# Fitting a helical minibinder to a Nudix hydrolase domain

How does a small helical protein grip a surface that mixes acids, lysines, histidines and hydrophobic side chains, many of them on loops? Burying a polar group costs it its water, and a binder has to repay that cost with a suitable partner. That is the problem at this site on a Nudix hydrolase domain-containing protein.

The target sequence, possibly one domain of the full protein: MSPNKACPLVLSSIPGTHILLFRHPLAGVQLVKGTIEAGETPAQAALRELSEESGIDAASVVSDLGCWDAEHLNQIWSFQLCDTQALLPEQWTHQTQDDHGHAFSFFWAPLDDLPYADCHPVFRRALRYLTTLLAAQGYVLAHDKRITKPAVKRQHADT

The starting minibinder, 73 residues long: VNKVLEIARIFRRYFRLSRREARRLLRAARRSKRALHRERDRIARRVPREKKQLFYQYLQDDDREFLEALARD

Modelled complex:
């Protein structure tokens, strides 16, 4: 399955695991996501989209979490787990060059209290998939248990 | 049949998207994401307020197959 969309994921563990989301003023709550351009790897596209949509420029991909068939407009999403060099604010706005003055409002959402009602169905399905995937990799829900990121052995599998 | 084509036909009807507007969206996307957004925002001026969220949800990104299906006869 070859992806056509890259989705950079940024997590924070204080308190509990939170995921970076944004609110588009007209389209609702989303993950950062965008089209993989010709000549890009999914990781390169993920970092580019993270910079363009959020302003986060000092990041690297630390894990490829694989592809997901969104069952929406023939999209196959590549989830790329990112680490940032600097501490990020609890919230901020970023004005993109592509959206002509629309500002994206970034915020952290705990994995056990995601704002599903404000998401298009494709983002709801993506977030439900990610909670299952991240739990399997040792990330825990903040609501039930206060655990920092465990010592998880990650194997880089290119299969 | 082709679900992207079916969705595109429903979208055109729902937003009363002309063939000219659909072709402009596709040509703009071929140039850049910024150009696509400019054409999207131009059309959005005539989209009723209650329909704008759905309009933007489908036209935020270069979903090339969808844009090609919109421009199809």
């Amino acid at each position: 399955m070859s992806p056509n969309k890259a989705c950079p994921l940024v997590l924070s563990s204080i308190p509990g695991t939170h995921i970076l989301l944004f609110r588009h003023p007209l389209a609702g709550v989303q993950l950062v996501k965008g089209t993989i351009e010709a000549g890009e790897t999914p990781a390169q596209a993920a970092l580019r989209e993270l910079s363009e949509e959020s302003g986060i420029d000092a990041a690297s991909v630390v894990s490829d979490l694989g592809c997901w068939d969104a069952e929406h407009l023939n999209q196959i999403w590549s989830f790329q787990l990112c680490d940032t060099q600097a501490l990020l604010p609890e919230q901020w706005t970023h004005q993109t060059q592509d959206d002509h003055g629309h500002a994206f409002s970034f915020f952290w959402a705990p994995l056990d209290d995601l704002p599903y009602a404000d998401c298009h169905p494709v983002f709801r399905r993506a977030l439900r998939y990610l909670t299952t995937l991240l739990a399997a990799q040792g990330y825990v829900l903040a609501h039930d248990k206060r655990i920092t990121k465990p010592a998880v052995k990650r194997q880089h599998a290119d299969t | 049949v082709n679900k992207v084509l079916e969705i595109a036909r429903i979208f055109r009807r729902y937003f009363r998207l002309s063939r000219r507007e659909a072709r402009r969206l596709l040509r703009a996307a071929r140039r850049s994401k910024r150009a696509l957004h400019r054409e999207r925002d131009r059309i959005a001026r005539r989209v009723p307020r209650e329909k704008k969220q759905l309009f933007y949800q489908y036209l935020q990104d270069d979903d090339r197959e969808f844009l090609e299906a919109l421009a199809r006869d």

All structures and outcomes here are predictions, with no affinity measurements behind them. Each variant is built from and compared with the working design, the best so far. Initially that is the starting binder, which has no reliable placement on the target.

## Lys33→Asn + His37→Arg

Predicted affinity decreases with these substitutions, which move a positive charge one turn along binder helix 3. Neither design docks convincingly, so contacts cannot explain the loss.

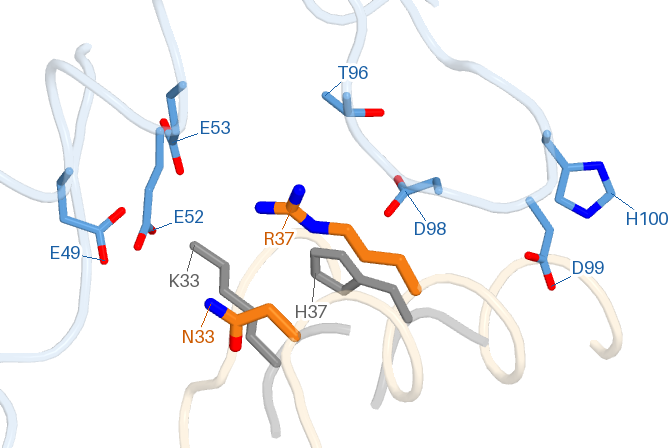
Lys33→Asn + His37→Arg near target Glu53, Asp98 and Asp99, with old side chains gray, new ones orange and target residues blue. The close-ups each come from a single predicted structure, whose polar contacts are dashed; some don't hold up in repeat predictions, and the text doesn't count them.

## Arg38→Lys + Glu65→Ser

This pair also decreases predicted affinity. Binder helix 3 keeps its charge while helix 5 loses an acid, but the binding mode stays unresolved and neither substitution can be singled out.

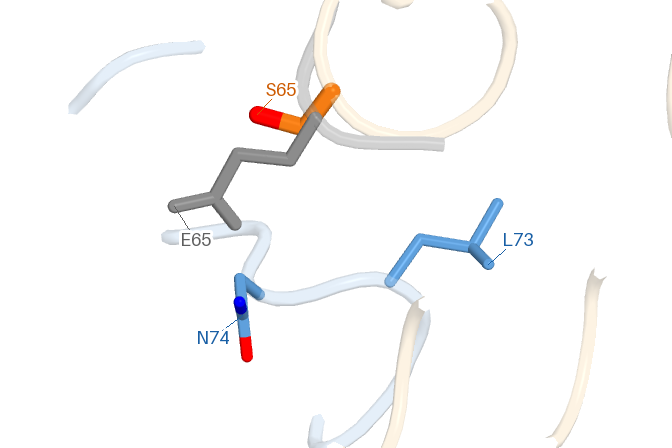
Glu65→Ser beside target Leu73 and Asn74.

## Arg34→Gln + Glu65→Ser

When Ser65 comes with a neutral amide in place of a helix 3 arginine, predicted affinity again decreases, still without a dependable complex. Ser65 is common to both losses, though it is never tested alone.

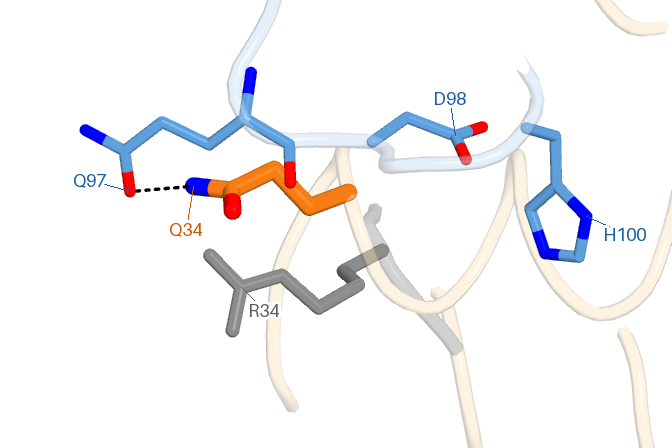
Arg34→Gln near target Gln97, Asp98 and His100.

## Lys3→Glu

Reversing this charge near the start of binder helix 1 decreases predicted affinity. Acids often suit a helix's amino end, but that brings no evident benefit here, and the placement remains too uncertain to interpret.

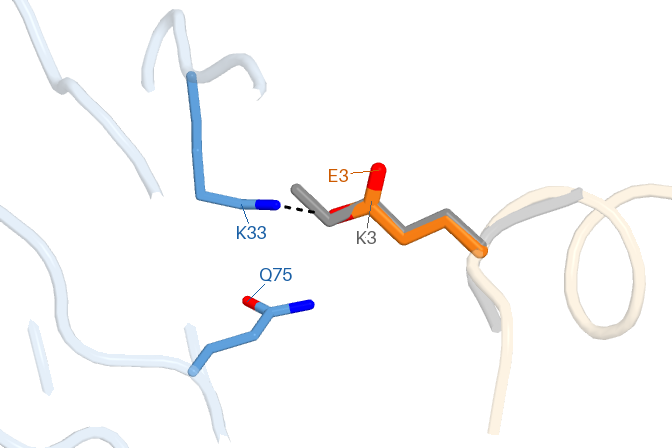
Lys3→Glu near target Lys33 and Gln75, with the old binder overlaid on the new pose.

## Gln57→Glu + Asp61→Gly

Predicted affinity decreases for this variant. Binder helix 4 gains a carboxylate, and the following loop trades one for flexible glycine. There are still no trustworthy contacts to say which matters.

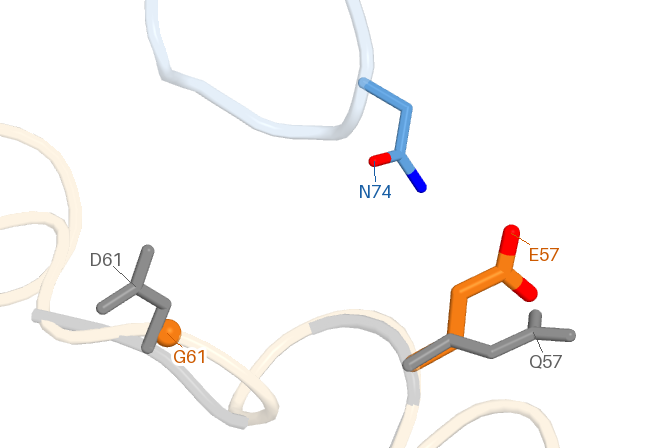
Gln57→Glu + Asp61→Gly with target Asn74, the old binder overlaid on the new pose.

## Gln57→Ile

Predicted affinity increases greatly, and this variant becomes the working design. The binder now has a well-defined position, with Ile57 on helix 4 nestled against target Ala27, His120 and Phe123.

Glutamine needs hydrogen-bond partners when buried, whereas isoleucine can simply lie against a methyl group and aromatic rings. The likely explanation is that Ile57 supplies a hydrophobic anchor around which polar contacts can settle. As the only substitution, it earns the credit.

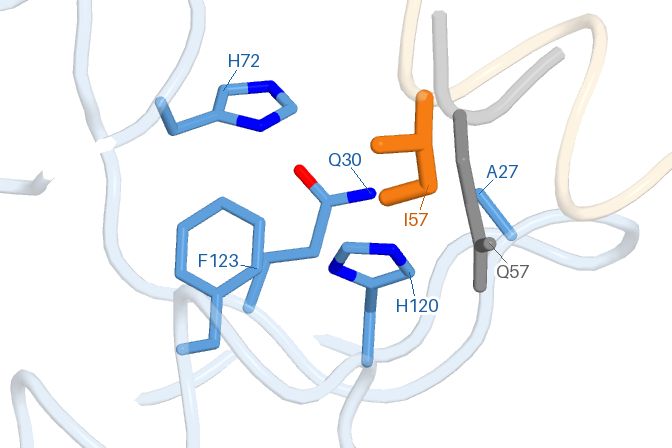
Gln57→Ile among target Ala27, Gln30, His72, His120 and Phe123.

## Asp63→Leu + Ala71→Val

Together these sharply decrease predicted affinity, and the defined binding mode is lost. In the working design, the binder's loop residue Asp63 forms a salt bridge with target Lys5, hydrogen-bonds to Gln75 and rests against Leu73. Ala71, on binder helix 5, has no persistent target contact, so suspicion falls mainly on Leu63.

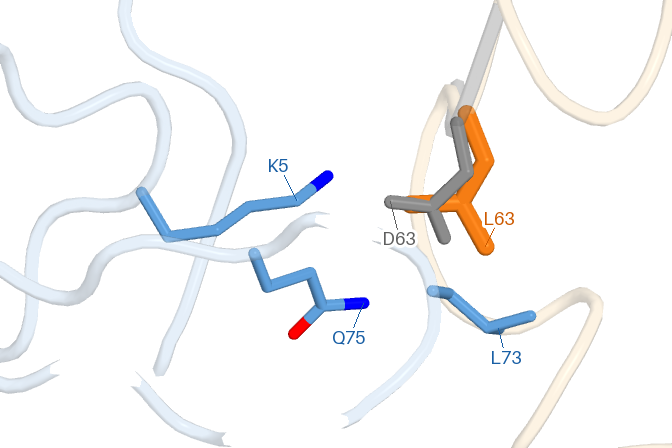
Asp63→Leu beside target Lys5, Leu73 and Gln75.

## Asp63→Leu

On its own, Leu63 also causes a large decrease in predicted affinity and unsettles the docking, so Val71 is not needed for the damage. Leucine might look like a good neighbor for target Leu73, but it can neither pair with Lys5 nor hydrogen-bond to Gln75. Those polar interactions appear to be what this position contributes.

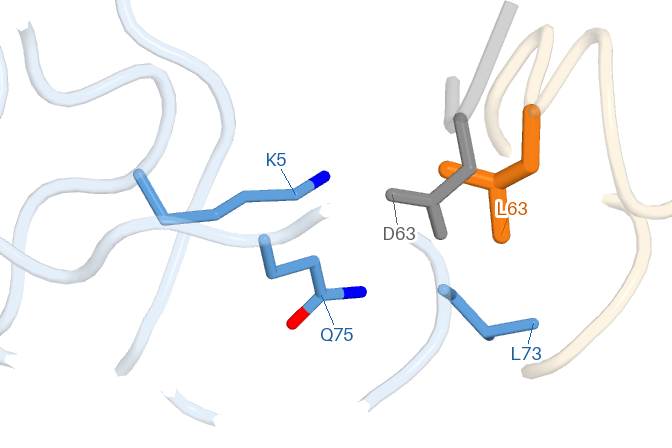
The single substitution Asp63→Leu with target Lys5, Leu73 and Gln75.

## Arg24→Ala + Arg64→Leu

Predicted affinity decreases steeply, although neither position, on binder helices 2 and 5 respectively, holds a stable contact with the target before or after.

The changes appear elsewhere. Binder Asp61 leaves target Gly34 and loses its hydrogen bonds to Thr35, instead lying against target Lys5 and forming a salt bridge with target Lys33. Binder Arg34 also meets target Gln97. Removing the arginines may shift the binder's shape or charge balance, but the contacts do not clearly account for so large a loss.

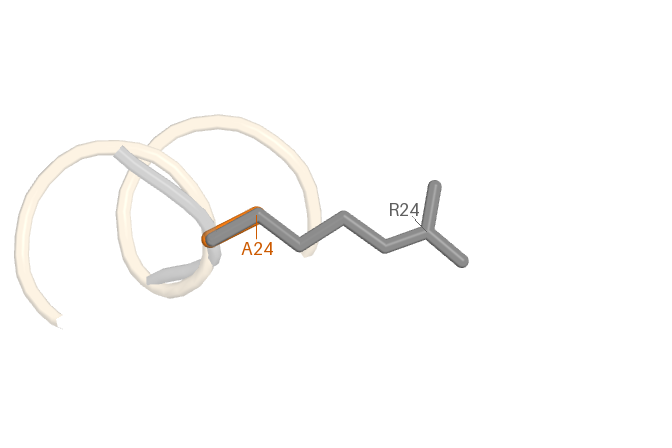
Arg24→Ala, with no target residue close enough to draw.

## Arg38→Ile + Asp63→Trp

The result is a large decrease in predicted affinity, with no reliable docking. Arg38 on binder helix 3 only grazes target His100 in the working design, whereas Asp63 engages target Lys5 and Gln75. Bulky, uncharged tryptophan probably shares leucine's problem, though Ile38 may contribute.

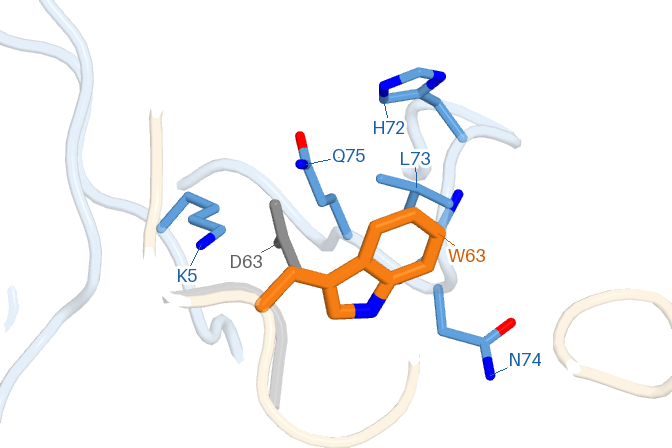
Asp63→Trp near target Lys5, Leu73 and Gln75, with the variant overlaid on the earlier design's pose.

## Ile57→Trp + Asp63→Glu

Here predicted affinity decreases greatly, and the binder's placement becomes uncertain. Tryptophan may be too large for the space between target Ala27, His120 and Phe123. Glutamate keeps its charge, but its extra methylene could misalign it with target Lys5 and Gln75. Either could be responsible.

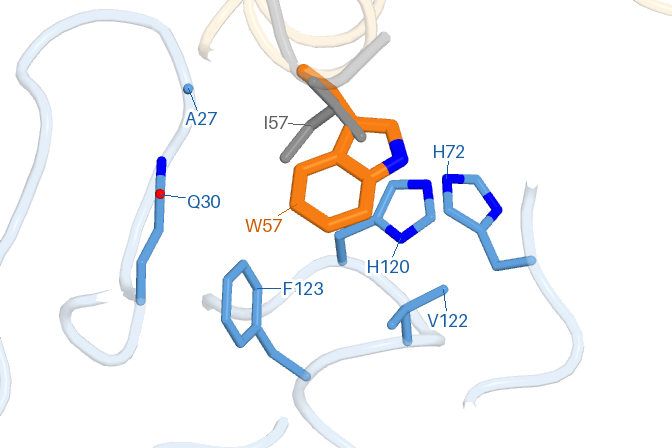
Ile57→Trp among target Ala27, His120, Val122 and Phe123.

## Ile7→Ser + His37→Arg

This variant shows a decrease in predicted affinity. Position 7 on binder helix 1 just brushes target Leu73 with either side chain. On helix 3, His37 hydrogen-bonds to the backbone of target Asp98. Arg37 stays against that residue but exchanges the bond for a salt bridge with target Glu53.

Binder Lys33 and Arg34 gain salt bridges to target Glu52 and Asp99, respectively. However, that lysine also approaches the positive target Arg48, and binder Asp61 loses its hold on target Gly34 and Thr35. The new ion pairs apparently do not cover these costs.

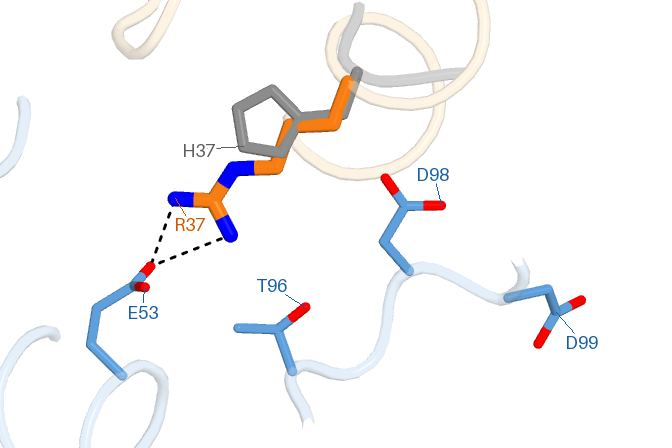
His37→Arg near target Glu53, Thr96, Asp98 and Asp99.

## Ile7→Thr + His37→Asn

With this pair, predicted affinity increases, and both substitutions join Ile57 in the working design. Thr7 remains in marginal contact with target Leu73. Asn37 keeps the hydrogen bond to the target Asp98 backbone while giving up histidine's packing there.

A compact amide may make that bond more comfortably, but the two substitutions are not separated. Binder Lys52 and Asp61 also lose packing against target Leu26 and Thr35, respectively, so the contacts offer no clear explanation for the gain.

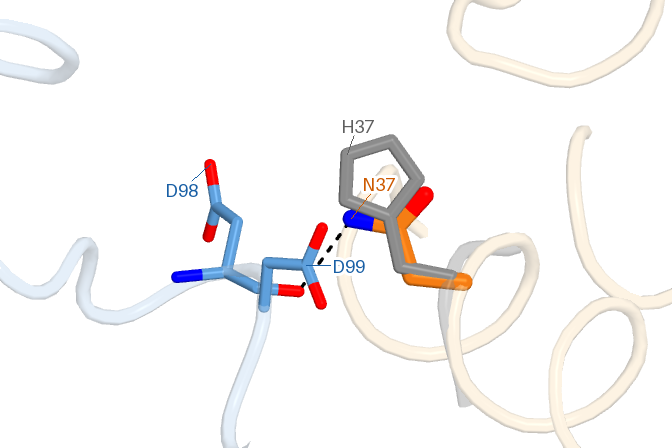
His37→Asn beside target Asp98 and Asp99.

## Asn37→Gln + Gln53→Asn

Swapping these amides decreases predicted affinity sharply and leaves no credible binding mode. In the working design both bond to the target's backbone: Asn37 at Asp98, and Gln53, on helix 4, at Ala27, which it also lies against.

Hydrogen bonds are sensitive to distance and angle, so lengthening one side chain and shortening the other could break either. Conservative chemistry does not guarantee conserved geometry.

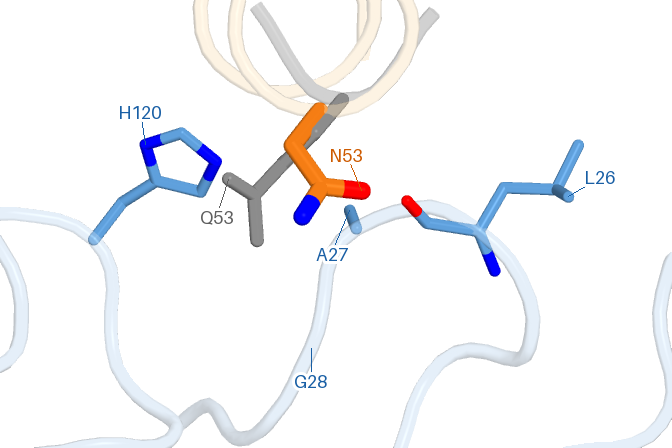
Gln53→Asn near target Leu26, Ala27, Gly28 and His120.

## Thr7→Ile + Ile57→His

A large decrease in predicted affinity follows, and docking again becomes unreliable. Position 7 sits at the fringe of target Leu73, and isoleucine there has already supported a defined complex. His57 is therefore the likelier cause, since it puts a polar ring where isoleucine fits against target Ala27, His120 and Phe123.

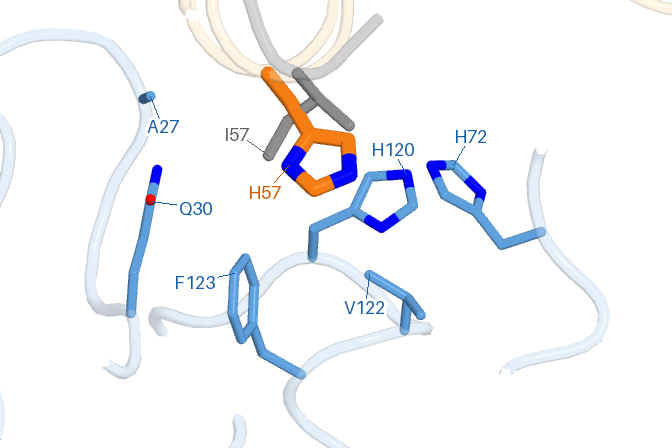
Ile57→His among target Ala27, His72, His120 and Phe123.

## Ser18→Thr + Leu54→Glu

Predicted affinity increases greatly, and both substitutions are carried forward. Position 18, in a binder loop, makes no lasting target contact with either residue. On helix 4, Leu54 only skims target His120, whereas Glu54 lies against it and forms a hydrogen bond. Neighboring binder Gln53 now contacts His120 too.

A carboxylate can accept a hydrogen bond from histidine's ring, which leucine's side chain cannot. That makes Glu54 the more plausible source of the gain, although an indirect effect of Thr18 is not excluded.

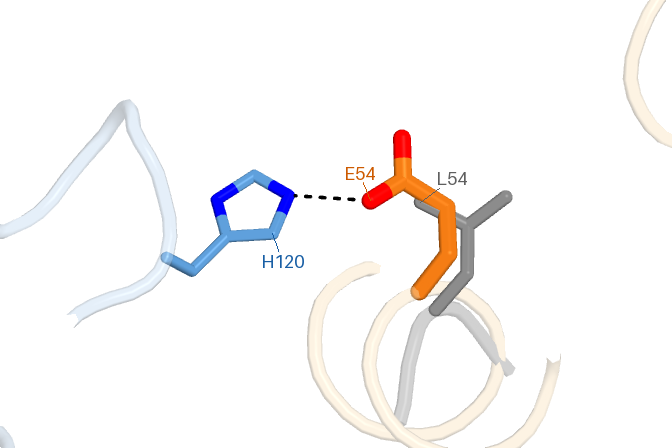
Leu54→Glu beside target His120.

## Ile7→Thr + Ser18→Thr + His37→Asn + Leu54→Glu + Gln57→Ile

These retained substitutions give the best design overall, with a confidently modelled interface and much higher predicted affinity than the start.

Its sequence: VNKVLETARIFRRYFRLTRREARRLLRAARRSKRALNRERDRIARRVPREKKQEFYIYLQDDDREFLEALARD

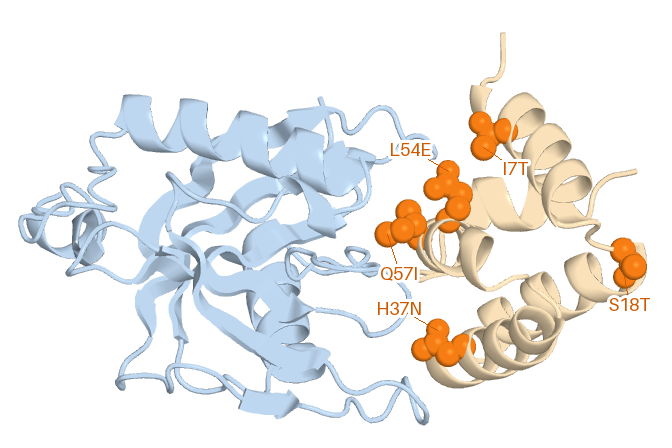
The final complex, with the target pale blue, the binder pale orange and side chains that differ from the start as orange spheres.

## What this target wants from a binder

The predictions favor a compact hydrophobic side chain at binder position 57, with isoleucine facing target Ala27, His120 and Phe123, and aspartate at 63 to meet target Lys5 and Gln75. Single substitutions support both. Paired substitutions suggest a hydrogen-bond acceptor at 54 for target His120, and amides of suitable reach, Asn37 and Gln53, for the target's backbone.

Other contacts complete the final model but are not individually tested. Binder Tyr56 lies against target His24, Leu26 and His102, while binder Val4, Tyr58 and Phe66 gather around target Leu73. Binder Lys33, Arg40 and Asp61 form salt bridges with target Glu53, Asp99 and Lys5, respectively.

The predictions disfavor hydrophobic replacements for Asp63 and, less conclusively, polar or oversized residues at 57 and arginine at 37. They also argue against assuming that extra salt bridges help, or that binder Arg24 and Arg64 can both be replaced because they lack stable target contacts.